Substitutions in an antibody Fv against a type VI secretion system protein

Target, a type VI secretion system protein from Alphaproteobacteria: MDSPVAVDLVFVMDADALQGVANLSAAQWFKDKGQLLLAYPTGLRVRSFELVPRRSLAYPLAAADEGVAALVFAHYPTPGTHRARVDRLKSVNVRLGRNAFTIEPGQ

Starting Fv: VH: QITLKESGPTLVKPTQTLTLTCTFSGFSLSSSDMEVSWIRQPPGKALEWLASILPGYAKQNNPSLKSRLTVTKDTSKNQVVLTMTNMDPVDTATYYCARLVPGPNQYFYFGIWGQGTLVTVSS VL: DIQMTQSPSSLSTSVGDRVTITCRASQDINKYLAWYQQKPGKAPKLLIYAASTLQSGVASRFSGSGSGTDFTFTISSLQPEDVATYFCQQDFRAPYTFGQGTKLEIK

Predicted structure:
């Protein structure tokens, strides 16, 4: 079994917060997460999970009536953005591979 | 109807490991989509959220207790198991398992609770 | 961590009276607040979520209001079966935290 990967599901509550996080790589997000939460104390709502490769996180998403976006970051050590925007989905299935994840919508 | 029931020891000595089991009735964990949480209540004090597990292996832990907690799932037995290491008298509490209210709104509220089990930690 | 402060800590009043309990968050939590009822020796019961939405099967005399940092829980006309401890819970960010509770008694 491969080592657990940190996966953050980030609900972005306003436009200022979105501008601050939408283009971050996962590496930047996890490095700066504490500072970002202080900078956007009401703009970011975060759910943090640990998940092993070859497993999935299935998470129902409401319409973003309380926010403007939702993002997934996965803390892989490999190069890559490791980010996905998921706020247009009714639910998200985050499937972890060894070195990257994929998003399977609507199921 | 869905019900949850906690089981495990009621008395644990300091430094021992606590193992508690949450058993589901009226629902199958293998049919997916139930997030289960462990929450405790020390006598006369506020509830404290400990950890959550989704039908897969996705887990979320209270950071203050992360090094002491393990949550696992056995779908064939319809069970979620909490393991908490290095127990101390301050960990004396009623331990509950609870189901997150499912919904499209991304809210994390506990809609169905087990009856709870009191765990006393003393010499 | 987000601290939840309830007031009053206890309340003694008469059947038929209006009961008001407040909950204050240490930071803006939007509407991510729930109210629970806990009777002695029993597990908590969810009454209200999203600050003001009544859970299915809950009597209409219970209500909630507020957003941001200040929240109010109300029993419009106290009934004998409402003797319990009531507490709030935020789910804006982990760790999800609870108020200390308000013990409600009938005098």
């Amino acid at each position: 079994m491969d080592s657990p990967v940190a996966v953050d599901l980030v609900f972005v509550m306003d436009a200022d917060a979105l501008q601050g996080v939408a283009n971050l790589s996962a590496a930047q997000w996890f490095k700066d997460k504490g500072q970002l939460l202080l900078a956007y104390p009401t703009g970011l709502r975060v759910r943090s999970f640990e998940l092993v490769p070859r497993r999935s996180l299935a998470y129902p998403l409401a319409a973003a009536d309380e926010g403007v976006a939702a993002l997934v970051f996965a803390h892989y050590p490999t190069p890559g953005t490791h980010r996905a925007r998921v706020d247009r989905l009714k639910s998200v299935n985050v499937r972890l591979g060894r070195n990257a994840f994929t998003i399977e919508p609507g199921q | 109807q869905i019900t949850l029931k906690e089981s495990g020891p009621t008395l644990v000595k300091p430094t021992q490991t606590l193992t508690l089991t949450c058993t589901f009735s009226g629902f199958s964990l293998s049919s997916s989509d139930m997030e289960v949480s462990w929450i405790r209540q020390p006598p006369g004090k506020a509830l404290e959220w400990l950890a959550s597990i989704l039908p897969g292996y996705a887990k979320q832990n209270n950071p203050s207790l992360k090094s002491r907690l393990t949550v696992t799932k056995d779908t064939s037995k319809n069970q979620v198991v909490l393991t908490m290491t290095n127990m101390d008298p301050v960990d004396t509490a009623t331990y509950y398992c609870a189901r997150l209210v499912p919904g499209p709104n991304q809210y994390f509220y506990f809609g169905i609770w087990g009856q709870g089990t009191l765990v006393t930690v003393s010499s | 961590d987000i601290q939840m402060t309830q007031s009053p800590s206890s309340l003694s009043t008469s059947v038929g009276d209006r009961v008001t309990i407040t909950c204050r968050a240490s930071q803006d939590i939007n509407k991510y607040l729930a109210w629970y009822q806990q009777k002695p020796g029993k597990a908590p019961k969810l009454l209200i979520y999203a600050a003001s939405t009544l859970q299915s099967g809950v009597a209409s005399r219970f209500s909630g209001s507020g957003s941001g940092t200040d929240f109010t829980f109300t029993i419009s006309s106290l009934q004998p079966e409402d003797v319990a401890t009531y507490f709030c819970q935020q789910d804006f960010r982990a760790p999800y935290t609870f108020g200390q509770g308000t013990k409600l008694e009938i005098k």

The modelled site centred on the target strand carrying R45, R47, F49 and E50. Target R45 formed a salt bridge with VL D91 and lay against VL Y32 and VH F108. Target R47 formed a salt bridge with VH E35 and hydrogen bonds with VH Q60 and VL Y96. Beside these arginines, VH L54 and VH A58 covered a hydrophobic patch made by target F49 and L57.

No experimental data stand behind these structures or binding outcomes; both are computed predictions. Binder residues carry the prefix VH or VL and are numbered sequentially along each chain.

Step 1. The predicted effect of VL D91→K on binding, judged against the starting design, was a large reduction. The CDR-L3 aspartate had held target R45 through a salt bridge and a backbone hydrogen bond, and the variant could not be placed reliably on the target. Lysine probably turned an attraction into a repulsion. The starting design was retained.

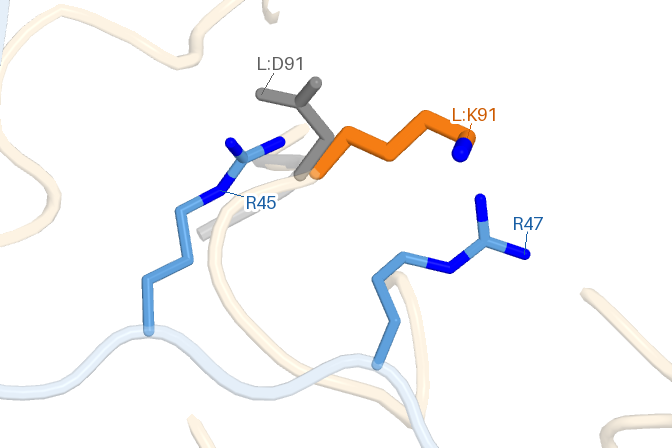
VL D91→K laid onto the earlier pose, with the old side chain gray, the new one orange, and target R45 and R47 blue. Dashes in these pictures mark polar contacts in a single prediction; the text goes by what most predictions agree on, which may be fewer bonds.

Step 2. VH P104→M with VL Y96→F was predicted to disfavor binding, and the pair was dropped. The CDR-H3 proline had only grazed target A62 and A63, whereas the CDR-L3 tyrosine had hydrogen-bonded to target R47. Losing the hydroxyl or the proline's rigidity could have mattered, but the variant's pose was uncertain and the two effects could not be separated.

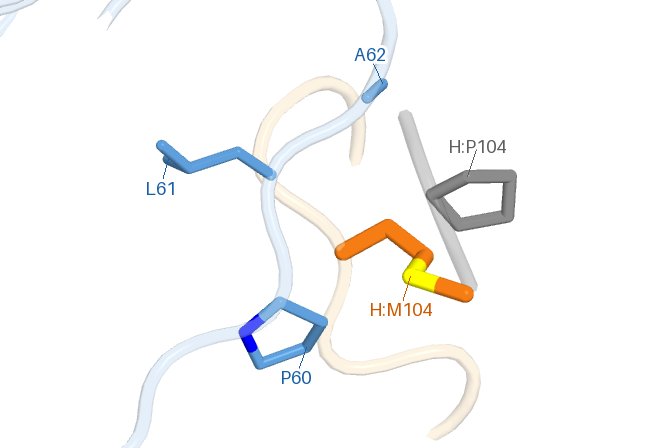
VH P104→M laid onto the earlier pose, near target P60, L61 and A62.

Step 3. Modelling placed VH F108→L far above the starting design. The CDR-H3 phenylalanine had rested against target R45 and R47, and leucine kept only the latter contact. Nearby, VH N105 gained a backbone hydrogen bond to target D65, and VH Q106 gained packing and a hydrogen bond with target Y59. The smaller side chain may have let the loop settle more closely. This variant became the best design so far.

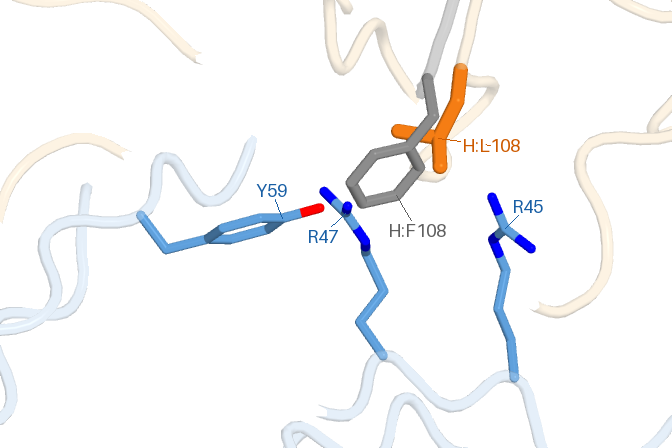
VH F108→L with target R45, R47 and Y59.

Step 4. Predicted binding by the variant with VH A58→F and VL D91→Y trailed far behind that of the best design so far, and neither was kept. No dependable pose emerged. Phenylalanine may have been too bulky where the CDR-H2 alanine met target F49 and L57, while tyrosine removed the charge that paired with target R45. Either could have caused the loss.

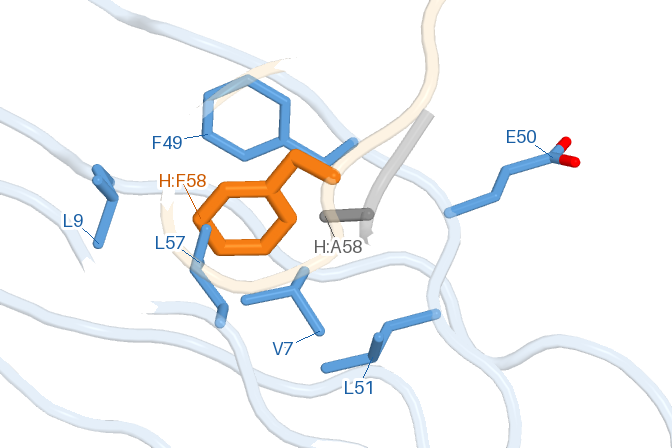
VH A58→F laid onto the earlier pose, among target F49, E50, L51 and L57.

Step 5. The computed change in binding for VL R93→I was a decrease, so arginine stayed. In the best design so far, this CDR-L3 residue only brushed target L37 and R45, as did isoleucine. VH L108 gained packing against target R45, but VL D28 lost contact with target T42, and VH P55 lost a backbone hydrogen bond with target A58. The cost therefore seemed indirect.

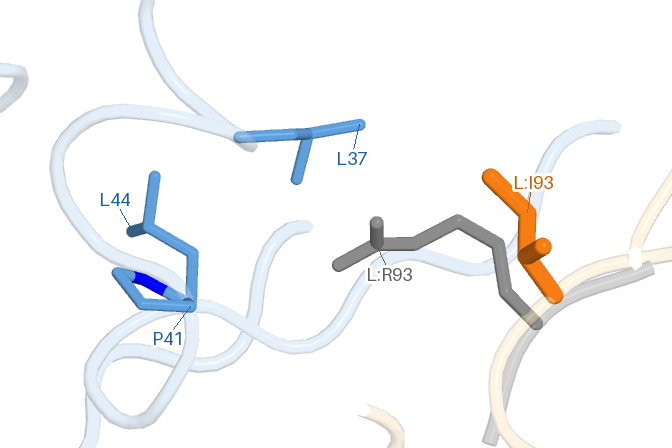
VL R93→I with target L37, P41 and L44.

Step 6. VL R93→V rendered the Fv a weaker binder in the prediction and was set aside. Of the arginine's light contacts with target L37 and R45, valine kept only the second. VL D28 again parted from target T42, suggesting that this position influenced how the neighbouring CDR-L1 sat.

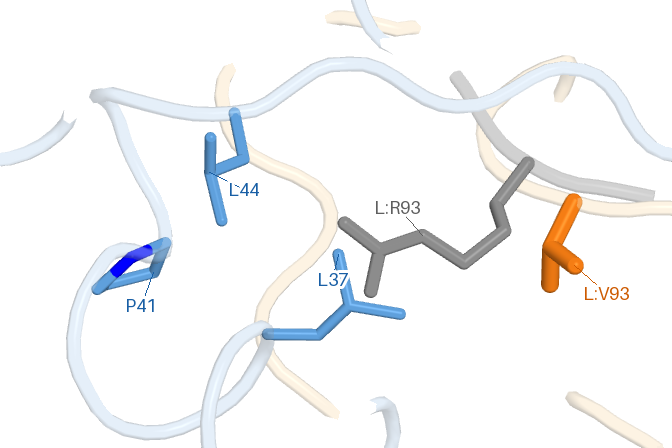
VL R93→V with target L37, P41 and L44.

Step 7. The predicted effect of VH Q60→W with VL Y32→N was a large reduction in binding, and both were discarded. The CDR-H2 glutamine had hydrogen-bonded to target R47 and the S48 backbone while lying against F49, and the CDR-L1 tyrosine had supported target R45. The variant had no reliable pose. Contacts to both arginines were probably disturbed, though each substitution's share was unknown.

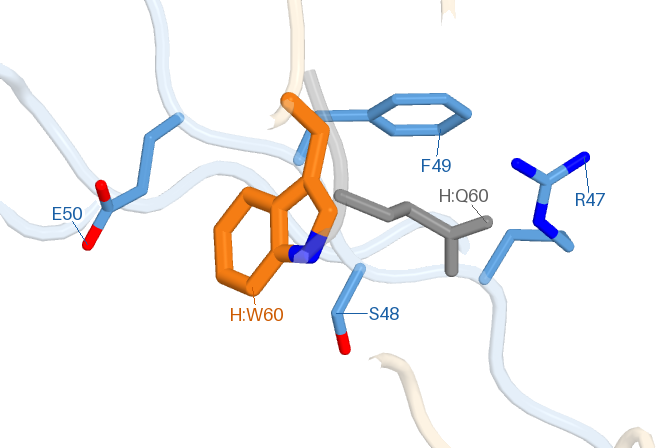
VH Q60→W with target R47, S48, F49 and E50.

Step 8. VH L108→Y with VL D28→T was predicted to strongly disfavor binding and was not carried forward. The leucine had contacted target R47, and the CDR-L1 aspartate target T42; the new contacts could not be assigned. A penalty for restoring an aromatic ring at VH 108 would agree with step 3, but the threonine may also have contributed.

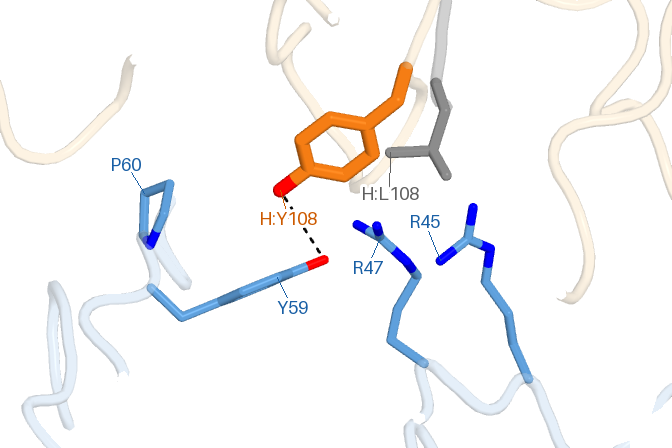
VH L108→Y with target R45, R47, Y59 and P60.

Step 9. Modelling placed VL Y32→P far below the best design so far, and tyrosine was retained. The variant found no convincing position on the target. Proline removed the ring that had lain against target R45, a favorable partner for arginine's flat, charged group, and it may also have distorted the loop backbone.

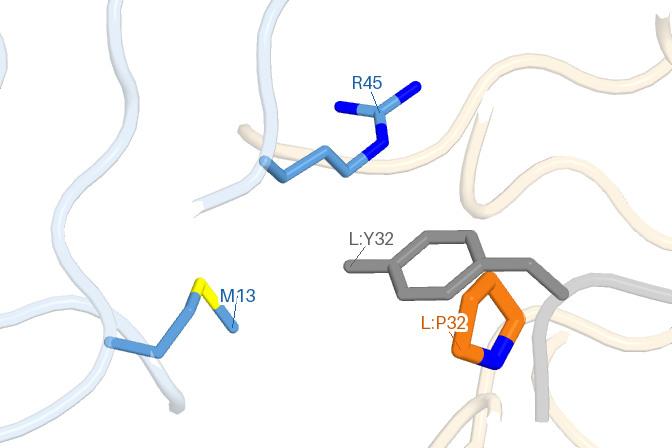
VL Y32→P with target M13 and R45.

Step 10. Predicted binding by the variant with VH G56→N and VL Y32→V fell far short of the best design so far, which stood. The CDR-H2 glycine had skimmed target L51, R55, S56 and L57, and the tyrosine had covered target R45. Crowding by asparagine and loss of the ring were both plausible causes, but the pose was too uncertain to interpret.

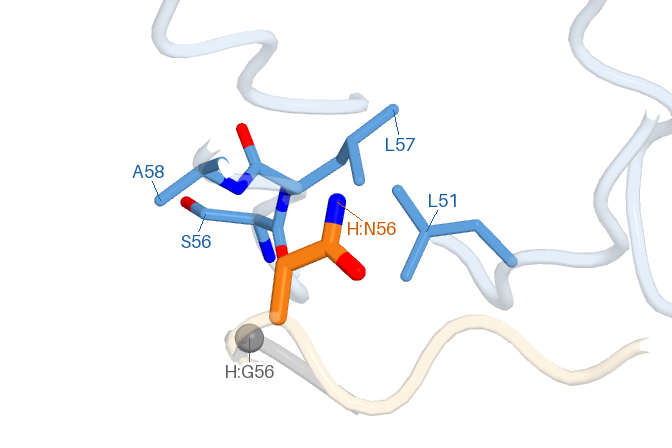
VH G56→N laid onto the earlier pose, near target L51, S56, L57 and A58.

Step 11. The computed change in binding for VH A58→M was a large decrease, so alanine stayed. Its methyl group had fitted against target F49 and L57, whereas methionine gave no trustworthy complex. Although methionine is also hydrophobic, the space apparently could not accept a long side chain.

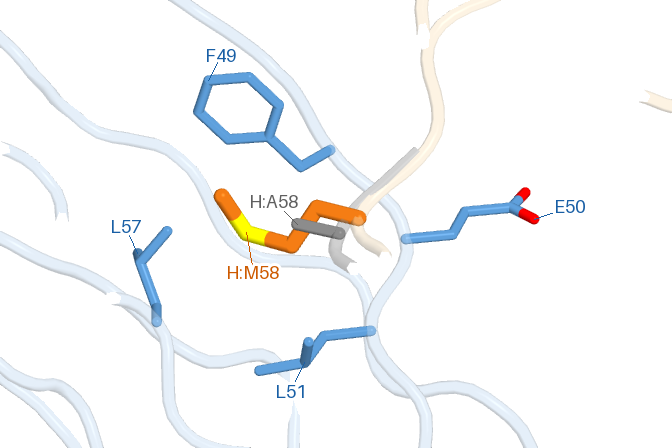
VH A58→M with target F49, E50, L51 and L57.

Step 12. VH L100→N rendered predicted binding weaker and was rejected. The CDR-H3 leucine had lightly touched target R47, and asparagine made no stable contact. VH N105 lost hydrogen bonds to target D65 and E66, and VH Q106 lost packing against target F11. New contacts from VH Q106 to target P60 and from VL Y32 to target E66 evidently did not compensate. The leucine may have supported the loop's shape.

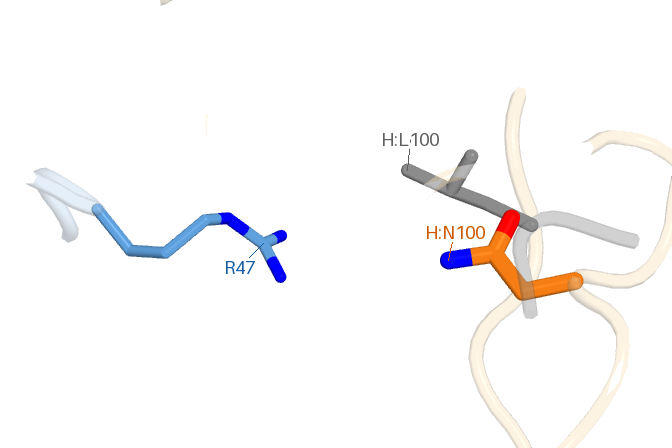
VH L100→N with target R47.

Step 13. The predicted effect of VL R93→L on binding was a reduction, and it was not kept. Leucine packed against target L37, which arginine had only brushed, and VH L108 gained contact with target R45. Yet VL D28 lost target T42, as with isoleucine and valine. Arginine's length or charge may have helped to position CDR-L1.

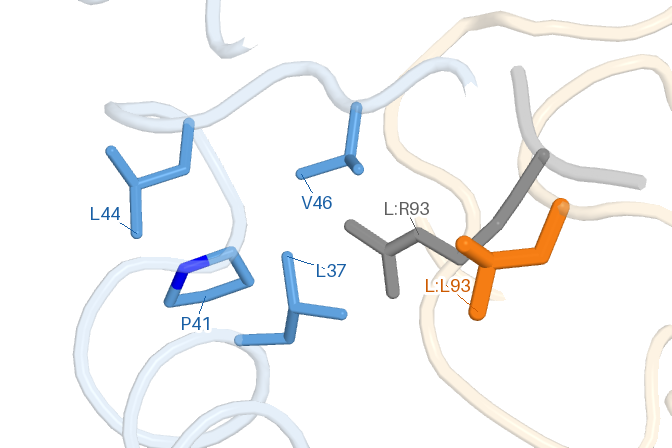
VL R93→L with target L37, P41, L44 and V46.

Step 14. VH Y57→T with VH A58→M, both in CDR-H2, was predicted to strongly disfavor binding, and the pair was dropped. The tyrosine had lain against target R55 and the alanine against target F49 and L57; the variant's placement was unresolved. Methionine alone had caused a large loss in step 11, so little could be inferred about threonine.

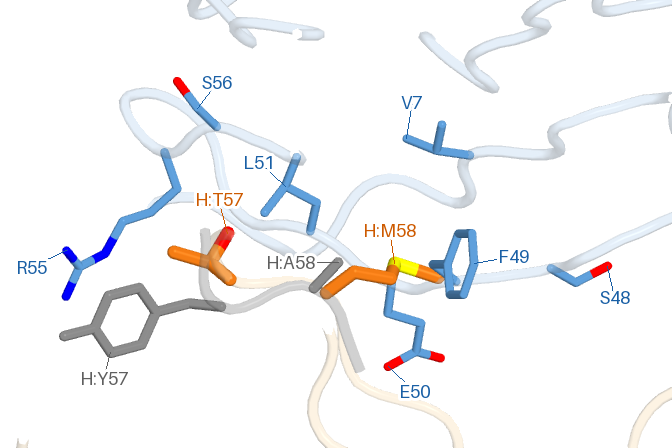
VH Y57→T and VH A58→M laid onto the earlier pose, near target F49, E50, L51 and R55.

Step 15. Modelling placed VL Y32→L far below the best design so far, and tyrosine again stayed. No credible pose showed leucine taking over the contact with target R45. Since leucine lacks proline's backbone restriction, the result suggested a need for the tyrosine side chain itself, probably its aromatic face.

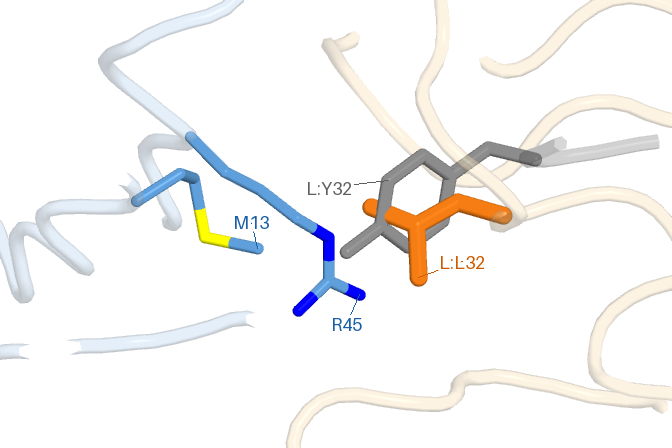
VL Y32→L with target M13 and R45.

Step 16. Predicted binding by the VH N105→Y variant trailed that of the best design so far, which was retained. The CDR-H3 asparagine had packed and hydrogen-bonded with target D65 and E66. Tyrosine kept the backbone bond to target D65 but packed against target A64 instead and lost the bond to the target E66 backbone. A compact amide seemed better suited to this acidic loop.

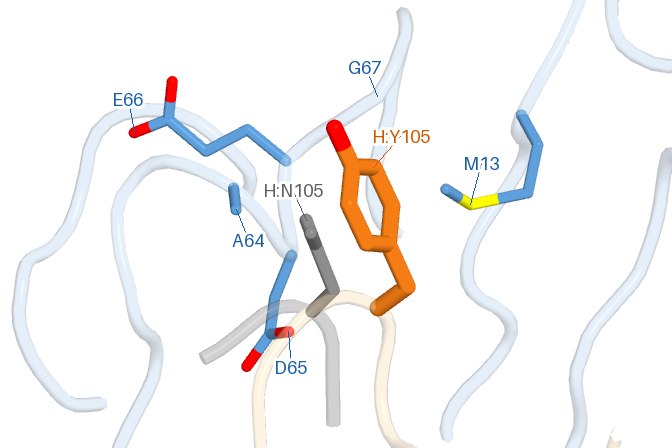
VH N105→Y with target A64, D65 and E66.

Step 17. The computed change in binding for VH P102→I with VH Y107→T was an increase, and both CDR-H3 substitutions were carried forward. Proline had packed against target P60, and isoleucine reached target Y59 as well. The tyrosine had no persistent contact by this stage, while threonine grazed target R45. VH L54 lost packing against target L57, and VH P55 its backbone bond with target A58. Broader hydrophobic contact may have outweighed those losses, but neither substitution was tested alone.

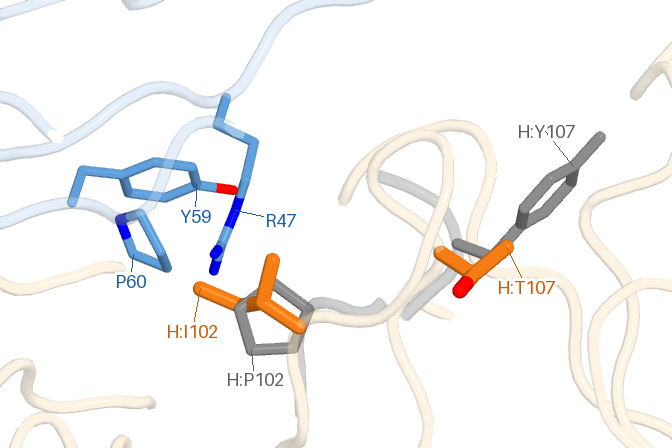
VH P102→I and VH Y107→T with target R47, Y59 and P60.

Step 18. VH L54→I with VH Y57→V left predicted binding about level with the best design so far, and the pair was not adopted. Isoleucine only brushed target F49 and L57, where leucine had packed against F49. Valine exchanged the tyrosine's contact with target R55 for packing against target L57 and a backbone hydrogen bond with target V52. Elsewhere, contacts gained with target L37, T42 and L51 seemed to offset others lost with target F49, L57 and Y59.

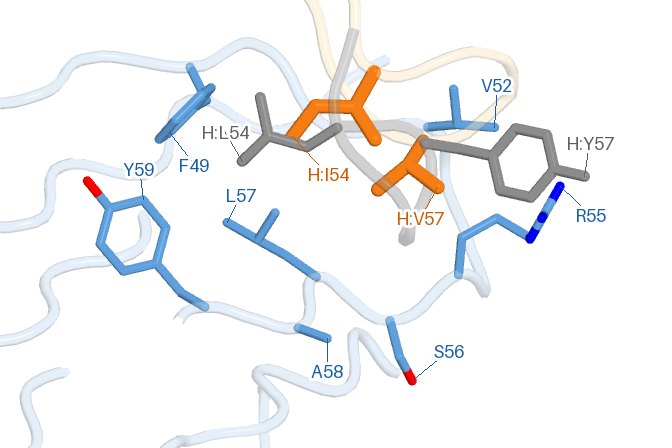
VH L54→I and VH Y57→V with target F49, V52, R55 and L57.

The best design overall came from step 17. It carried VH P102→I, VH Y107→T and VH F108→L, had a confidently modelled interface, and was predicted to bind far better than the start.

Final Fv: VH: QITLKESGPTLVKPTQTLTLTCTFSGFSLSSSDMEVSWIRQPPGKALEWLASILPGYAKQNNPSLKSRLTVTKDTSKNQVVLTMTNMDPVDTATYYCARLVIGPNQTLYFGIWGQGTLVTVSS VL: DIQMTQSPSSLSTSVGDRVTITCRASQDINKYLAWYQQKPGKAPKLLIYAASTLQSGVASRFSGSGSGTDFTFTISSLQPEDVATYFCQQDFRAPYTFGQGTKLEIK

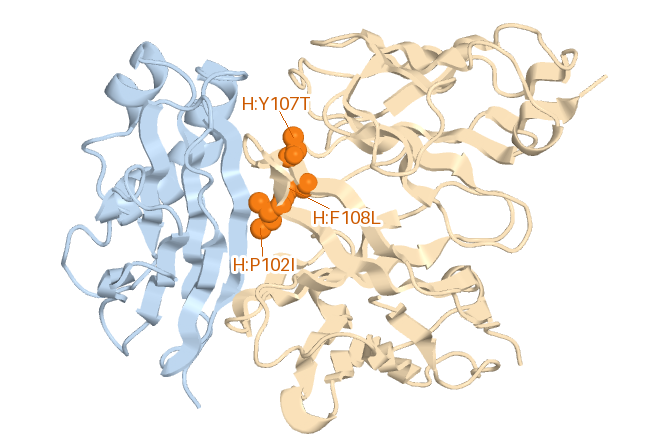
The whole final complex, with the target pale blue, the binder pale orange, and side chains that differ from the start as orange spheres.

The predictions favored a binder that surrounded the target's two central arginines. For target R45, this meant an acidic side chain at VL 91 and tyrosine at VL 32. Target R47 was met by VH E35, VH Q60 and VL Y96, none of which was varied alone, and by leucine at VH 108, which was much preferred to phenylalanine. At the target F49 and L57 patch, the predictions favored a small residue at VH 58, while VH 54 and VH 57 tolerated a joint change to branched hydrophobic residues. In CDR-H3, they favored leucine at VH 100, the pairing of VH I102 with VH T107, and asparagine at VH 105, which with the unvaried VH Q106 supplied hydrogen bonds around target Y59, D65 and E66.

The predictions argued against a positive charge at VL 91, loss of the ring at VL 32, added bulk at VH 58 or VH 105, and aliphatic replacements for VL R93.